The target is an ArsR/SmtB family transcription factor from Brevibacterium oceani.

Target sequence: MPNADADERDDAVFKALANPTRRRILDLVRTGPLSTGEVCEAFPDLDRTTVLQHIRVLEGAELLTGRKEGRTRQLALAPLPIKRIHDRWIDDYTRAAVGLLARLDDET

Starting nanobody (VHH), numbered sequentially along the chain: QVQLQESGGGLVQAGGSLRLSCAASGSSVRDSIMTWYRQAPGKQREWVATMFSDGEKLYASSVEGRFTLSRDNAKNTVYLQMNSLKPEDTAVYYCNLAEGFDSYWGQGTQVTVSS

This is the structural model for those sequences.
């Protein structure tokens, strides 16, 4: 029972992260909360419905939290699911992969 | 430790221009997500613009076309060029640096646009 629930949570996180727009949304809200409207405005080449679907996927993976503040909904990063992925899947498996990614970032 | 120092704020008449600077130490602006926020008295902090490490830039619709992000990696500094300023742009502007899951804030610089 605990393993099946943990696998479903991990799958949801991996699926949510396997999209460049969703990773951009996470990066955007890392610094502080943005309203749903502000996130939609940040991607003018995507229609609002598409961005809202991405937000729903991220909330379903518990990577974003939403809170009503008056008439707006404020979105914030929830980092705990990523920490669980890091601890279970990244930290255990290789520091070399992290080193390789750091070298690729230097090639701009 | 990461430190951010905003500068370039001031009083300007509507239609004028200002350039804000955010100088970072302790981390690289090139490798970080750099964001400007603003907050007017009595209002919530509002997102203004973000530059990602790959150089992509996103702007709030209220400033798009008027504000331009740039950076100077050698000086470890991000700039916000603000043109065609309006009284509603009046706020304290804050720089934020995000690296991994950590983020850091500057002290803010006041921008006041008079009509």
């Amino acid at each position: 029972m605990p393993n099946a629930d943990a696998d479903e949570r991990d799958d949801a996180v991996f699926k949510a992260l396997a999209n460049p727009t969703r990773r951009r949304i996470l990066d955007l809200v890392r610094t502080g909360p943005l309203s749903t409207g502000e996130v939609c405005e940040a991607f003018p080449d995507l229609d609002r419905t598409t961005v809202l679907q991405h937000i729903r996927v991220l909330e379903g993976a518990e990577l974003l939290t939403g809170r009503k503040e008056g008439r707006t909904r404020q979105l914030a990063l929830a980092p705990l699911p990523i920490k669980r992925i890091h601890d279970r899947w990244i930290d255990d498996y290789t520091r070399a992969a992290v080193g390789l990614l750091a070298r690729l970032d230097d090639e701009t | 430790q990461v430190q951010l120092q905003e500068s370039g704020g001031g009083l300007v008449q509507a239609g004028g221009s200002l350039r804000l600077s955010c100088a970072a130490s302790g981390s690289s602006v090139r490798d970080s997500i750099m964001t400007w926020y603003r907050q007017a008295p009595g209002k919530q902090r509002e997102w203004v613009a973000t530059m990602f490490s790959d150089g992509e830039k996103l702007y709030a619709s209220s400033v798009e076309g008027r504000f331009t992000l740039s950076r100077d990696n050698a000086k470890n500094t991000v700039y916000l060029q603000m043109n065609s300023l309006k009284p509603e742009d009046t706020a304290v502007y804050y720089c934020n640096l995000a690296e991994g899951f950590d983020s850091y804030w500057g002290q803010g610089t006041q921008v006041t646009v008079s009509s």

All structures and effects on binding described here are computed predictions, not laboratory measurements.

## Mutant 1: Glu99

The replacement modeled here is glutamate 99 to isoleucine, in the binder's CDR3, and it appears to leave binding essentially unaffected. Glu99 only grazes target Arg30, and Ile99 makes no lasting contact with the target, which suggests that the charge contributes little. The starting design remains the running best.

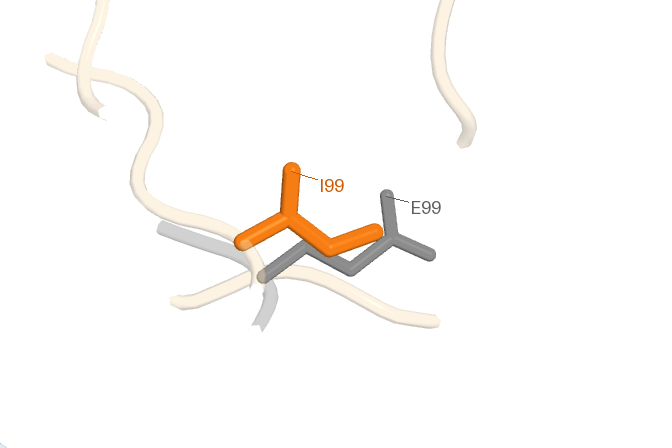
Glutamate 99 to isoleucine, with the old side chain in gray and the new in orange; target residues, blue in the close-ups, are too distant to be drawn here. In every panel, a dashed line is a polar contact in that particular model; the text goes by what most predictions agree on, which may be fewer bonds.

## Mutant 2: Asn96

The asparagine 96 to phenylalanine mutant, in CDR3, is likely to bind about as well as the running best. Both side chains rest against target Thr31, and binder Tyr37 gains a hydrogen bond to the backbone of that residue. The ring is accommodated without net benefit and is not kept.

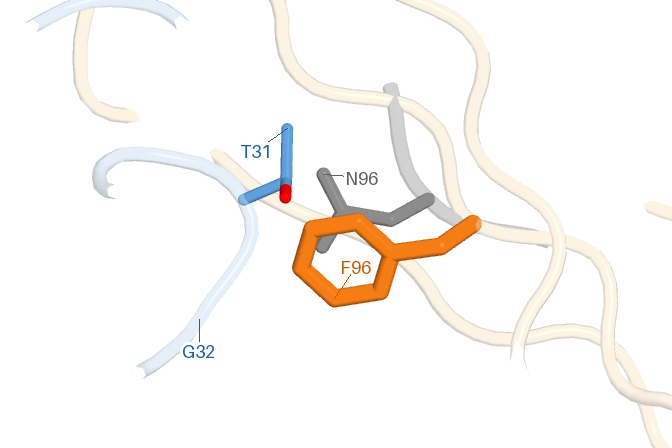
Asparagine 96 to phenylalanine, with target Thr31 and Gly32.

## Mutant 3: Asp54

In a word, the prediction for aspartate 54 to alanine, in CDR2, is worse. Asp54 forms a salt bridge with Arg24 on a target helix, whereas the mutant cannot be placed reliably on the target. A methyl group cannot pair with arginine, so the missing charge is the likely cause. Asp54 stays.

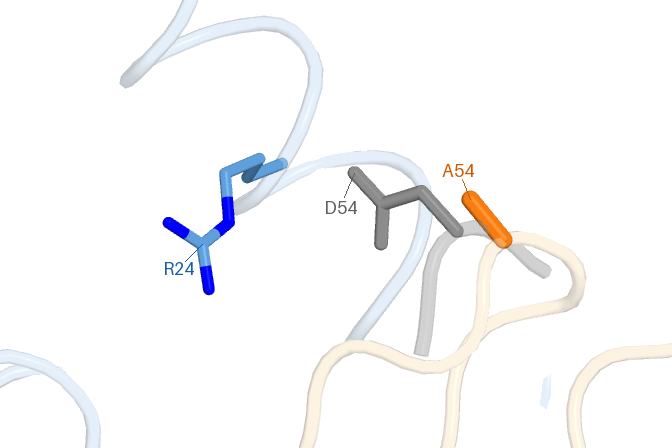
Aspartate 54 to alanine, with target Arg24.

## Mutant 4: Asn96

By the model's reckoning, the asparagine 96 to lysine mutant is a weaker binder than the running best. Asn96 lies against target Thr31, and with lysine no dependable binding arrangement emerges. Burying a positive charge beside a neutral threonine is plausibly costly. The replacement is dropped.

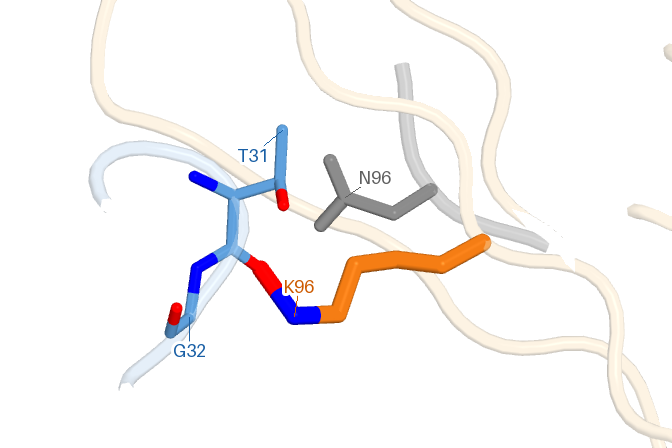
Asparagine 96 to lysine, with target Thr31 and Gly32.

## Mutant 5: Asn96

As a result of changing asparagine 96 to tyrosine, predicted affinity decreases. The mutant's placement is uncertain, so the fate of the contact with target Thr31 is unknown. Since phenylalanine is tolerated, the added hydroxyl is the suspect, perhaps lacking room or a hydrogen-bond partner. The running best is unchanged.

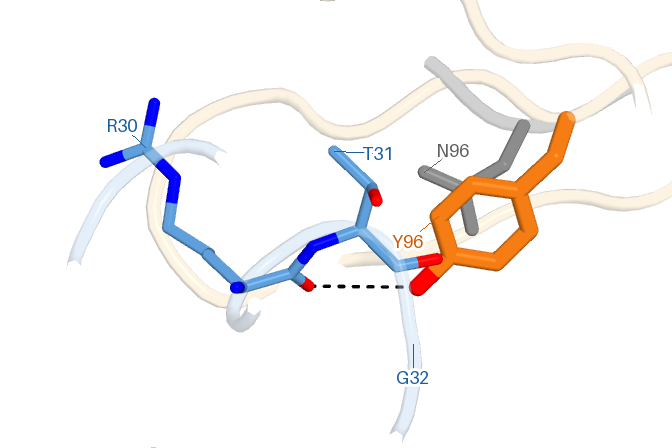
Asparagine 96 to tyrosine, with target Arg30, Thr31 and Gly32.

## Mutant 6: Asp102

Versus the running best, the aspartate 102 to glycine mutant is predicted to be the stronger binder. Neither residue at this CDR3 position holds a contact with the target, but the neighboring binder Ser103 gains a hydrogen bond to the backbone of target Thr31. The benefit therefore seems indirect: glycine may let the loop settle differently, or losing a negative charge may help. This mutant becomes the running best.

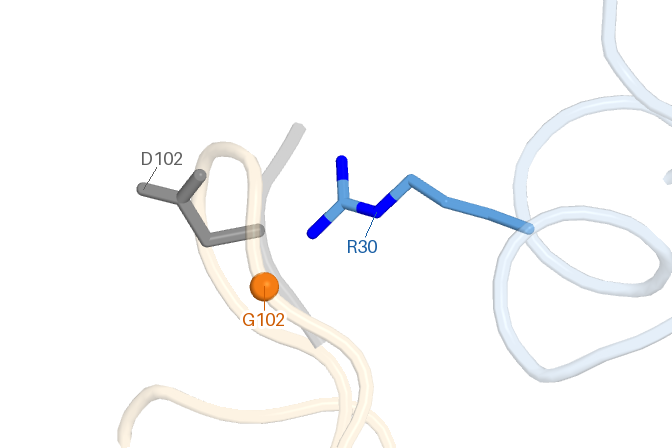
Aspartate 102 to glycine, with target Arg30.

## Mutant 7: Thr35

Modeled in this case is threonine 35 to aspartate, in CDR1, and it appears to impair binding severely. Thr35 sits against target Thr31, while the mutant finds no convincing fit. A carboxylate here would probably have to shed its water without a compensating positive charge. Thr35 is retained.

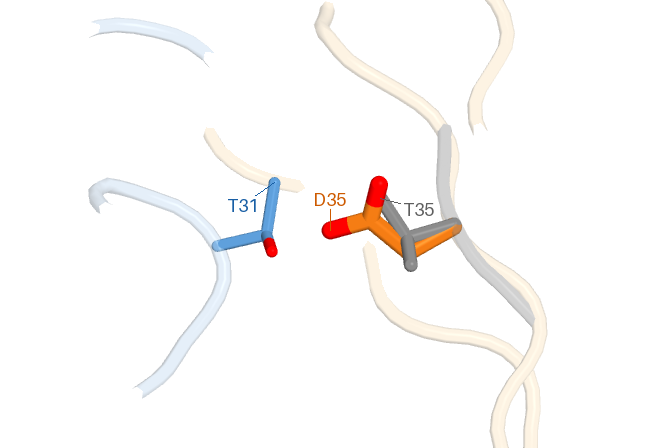
Threonine 35 to aspartate, laid onto the earlier design's pose, with target Thr31.

## Mutant 8: Ile33

The isoleucine 33 to arginine mutant, in CDR1, is expected to bind far less avidly than the running best. Ile33 packs against target Asp27 and Thr31. Although arginine could in principle pair with that aspartate, no well-defined complex results. The site probably suits a compact, nonpolar side chain better than a long, charged one, and Ile33 stays.

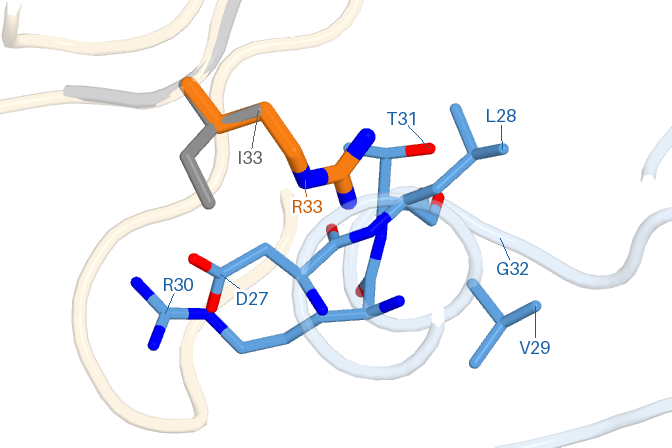
Isoleucine 33 to arginine, laid onto the earlier design's pose, with target residues Asp27 through Gly32.

## Mutant 9: Gly100

Summed up in a word, the computed outcome of glycine 100 to serine, in CDR3, is worse. Gly100 only brushes target Arg30 in the running best, and the mutant has no reliable placement, so the contacts do not explain the loss. The loop may need a backbone shape that glycine adopts more easily. Gly100 is kept.

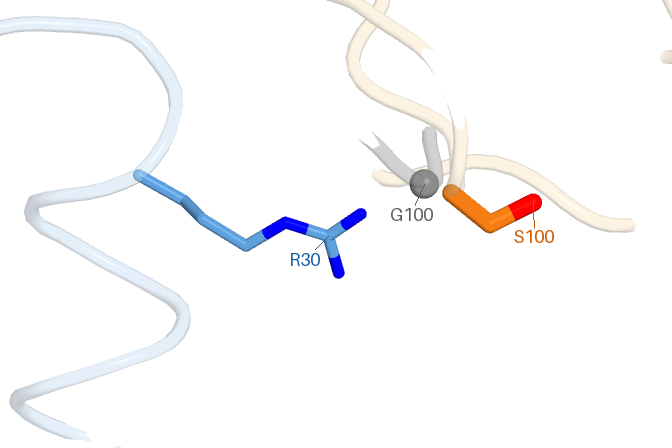
Glycine 100 to serine, with target Arg30.

## Mutant 10: Glu99

The model rates the glutamate 99 to phenylalanine mutant about as good a binder as the running best. The ring, like the glutamate, makes only glancing contact with target Arg30. With acidic, aliphatic and aromatic residues faring alike, this side chain seems peripheral to the interface. The replacement is not carried forward.

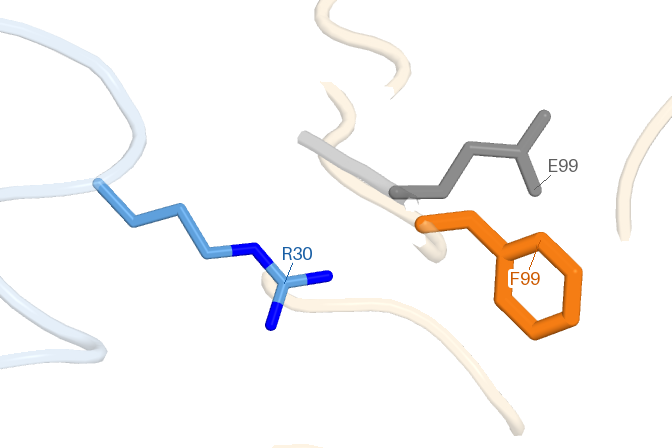
Glutamate 99 to phenylalanine, with target Arg30.

## Mutant 11: Ser103

On changing serine 103 to arginine, in CDR3, predicted affinity increases. Ser103 hydrogen-bonds to the backbone of target Thr31. Arg103 instead bonds to the backbone of target Arg30 and lies along Thr31 and Gly32. The gain plausibly comes from a long side chain that adds packing and brings a positive charge near backbone carbonyls. Arg103 joins Gly102 in the running best.

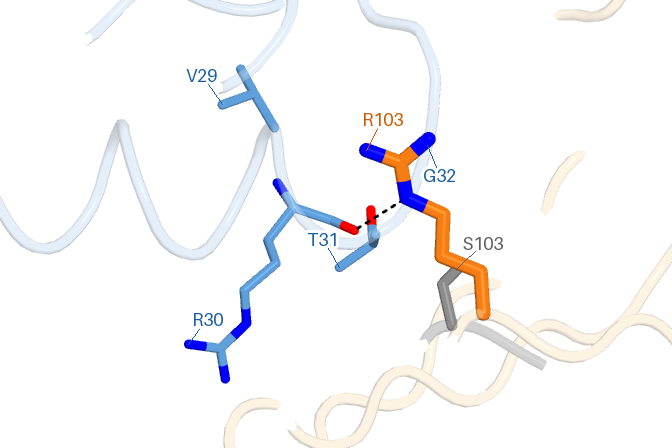
Serine 103 to arginine, with target Val29, Arg30, Thr31 and Gly32.

## Mutant 12: Asn96

Against the running best, the asparagine 96 to valine mutant is predicted to be much the stronger binder. Asn96, which at this stage hydrogen-bonds to the backbone of target Thr31, gives way to a valine that packs against that residue. Elsewhere, binder Gln44 and Arg103 gain hydrogen bonds to the backbones of target Glu69 and Val29, respectively, and binder Ala98 meets target Arg30. Binder Tyr37 loses its hydrogen bond to target Thr31.

A small, branched, nonpolar side chain apparently fits against the threonine well enough to outweigh the lost polar contacts. Val96 is carried forward.

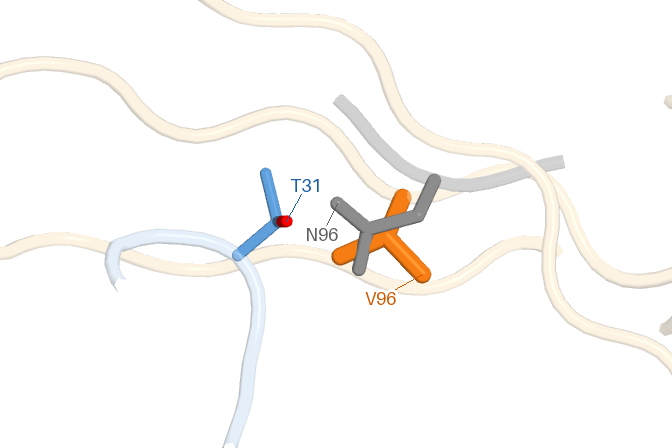
Asparagine 96 to valine, with target Thr31.

## Mutant 13: Phe101

When phenylalanine 101 to tyrosine is modeled in CDR3, binding appears largely unaffected. Phe101 rests on target Leu77 and Pro79, whereas Tyr101 keeps no consistent contact, and binder Arg103 loses its hydrogen bond to the backbone of target Val29. These losses do not account for the even outcome and may involve only minor interactions. Phe101 stays.

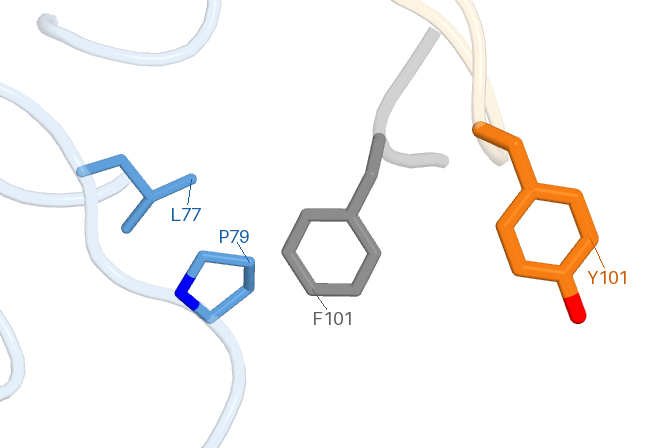
Phenylalanine 101 to tyrosine, with target Leu77 and Pro79.

## Mutant 14: Glu56

The glutamate 56 to aspartate mutant, in CDR2, is expected to bind about as well as the running best. Both residues pack against target Arg24 and form a salt bridge with it. The flexible arginine can presumably meet a carboxylate at either length. The running best keeps Glu56.

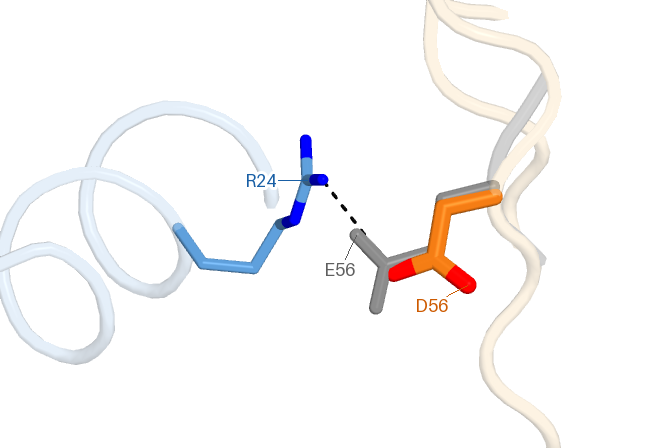
Glutamate 56 to aspartate, with target Arg24.

## Mutant 15: Thr35

In brief, the prediction for threonine 35 to glutamine is far worse. Thr35 now both hydrogen-bonds to and packs against target Thr31, and the mutant yields no trustworthy complex. Glutamine is neutral yet fares badly, as aspartate does, so charge alone cannot explain both results. Threonine's short, branched shape and hydroxyl probably matter, and it is retained.

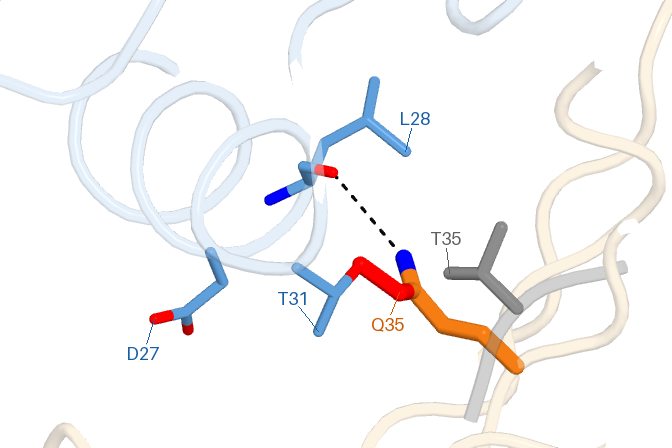
Threonine 35 to glutamine, with target Asp27, Leu28 and Thr31.

## Mutant 16: Arg103

By the model's estimate, the arginine 103 to lysine mutant is about as good a binder as the running best. Arg103 hydrogen-bonds to the backbone of target Val29, Arg30 and Thr31 and lies against Thr31 and Gly32. Lys103 keeps only the packing with Thr31. Length and positive charge, which the two share, may thus matter more than the particular hydrogen bonds. Arg103 remains in place.

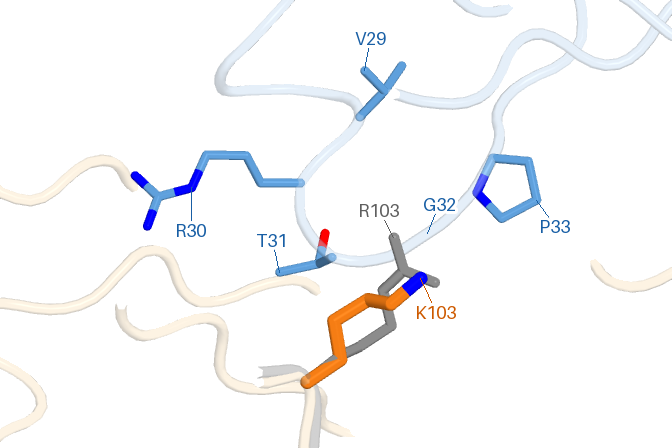
Arginine 103 to lysine, with target residues Val29 through Pro33.

## Mutant 17: Val96

With the change of valine 96 to threonine, computed affinity decreases. Val96 packs against target Thr31, but Thr96 scarcely reaches it. Binder Arg103 also gains packing with target Arg30, while losing its hydrogen bond to the Thr31 backbone and its packing with Gly32. Because threonine resembles valine with a hydroxyl in place of a methyl, the result suggests that nonpolar character matters as well as shape. Val96 is kept.

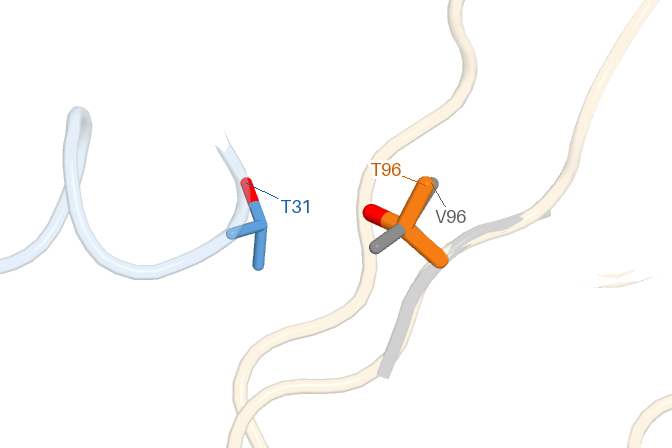
Valine 96 to threonine, with target Thr31.

## Mutant 18: Ile33

Compared with the running best, the isoleucine 33 to valine mutant is predicted to be a roughly equal binder. Ile33 now touches target Asp27, Arg30 and Thr31, and the shorter valine gives up only Asp27. Branched, nonpolar packing against Arg30 and Thr31 seems sufficient. The replacement is not adopted.

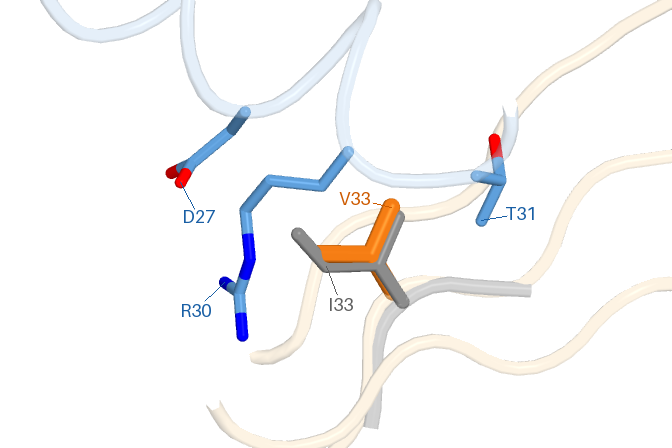
Isoleucine 33 to valine, with target Asp27, Arg30 and Thr31.

## Mutant 19: Thr50

The modeled replacement is threonine 50 to tryptophan, in CDR2, and it appears to impair binding greatly. Thr50 sits against target Leu28, whereas the mutant has no credible bound position. Leucine is a reasonable partner for an aromatic ring, so lack of room for the indole is the likelier explanation. Thr50 stays.

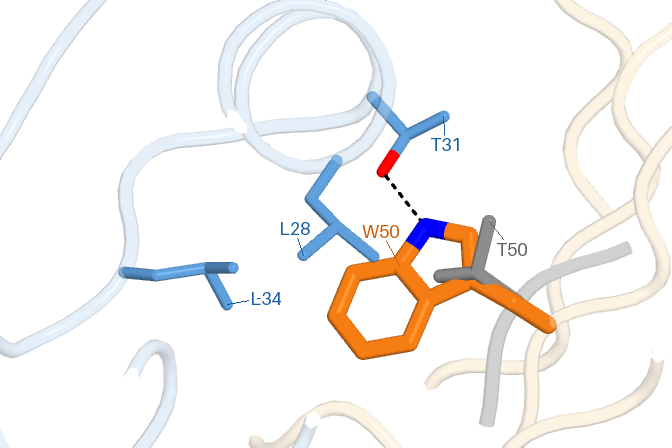
Threonine 50 to tryptophan, with target Leu28, Thr31 and Leu34.

## The final design

The best design overall is mutant 12, which combines aspartate 102 to glycine, serine 103 to arginine and asparagine 96 to valine, all in CDR3. It is predicted to bind far better than the starting nanobody, and its interface is modeled with confidence.

Final sequence: QVQLQESGGGLVQAGGSLRLSCAASGSSVRDSIMTWYRQAPGKQREWVATMFSDGEKLYASSVEGRFTLSRDNAKNTVYLQMNSLKPEDTAVYYCVLAEGFGRYWGQGTQVTVSS

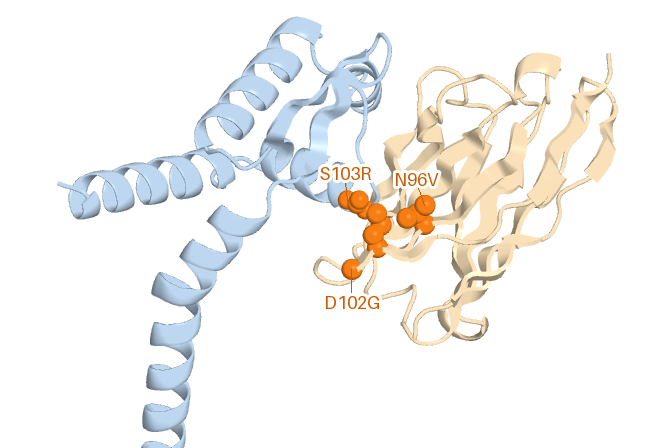
The final complex, with the target in pale blue, the binder in pale orange and the side chains that differ from the start as orange spheres.

## What the target wants from a binder

The predictions favor a binder that surrounds target Thr31 with compact side chains: valine at 96, threonine at 35, and isoleucine or valine at 33. They also favor a long, positive residue at 103, either arginine or lysine, reaching the same threonine, with glycines at 100 and 102 in the loop before it. Opposite target Arg24, the favored design carries acidic residues, with aspartate at 54 and either glutamate or aspartate at 56.

Several unvaried positions complete the modeled interface. Binder Tyr37 and Trp47 together cover target Leu28, Thr31, Gly32, Leu34, Glu38 and Ala42. Binder Phe52 lies on target Arg24, Asp27 and Leu28, and binder Leu58 on target Ala42 and Phe43. Binder Gln44 and Ser61 hydrogen-bond to the target's Glu69 backbone and to Glu41, respectively.

The predictions argue most strongly against arginine at binder position 33, aspartate or glutamine at 35, and tryptophan at 50. They also disfavor lysine, tyrosine or threonine at 96, alanine at 54 and serine at 100, while the replacements tried at 99 and 101 make little difference. Overall, they favor a close, uncharged fit at the center of the interface and charged side chains where the target offers a polar partner.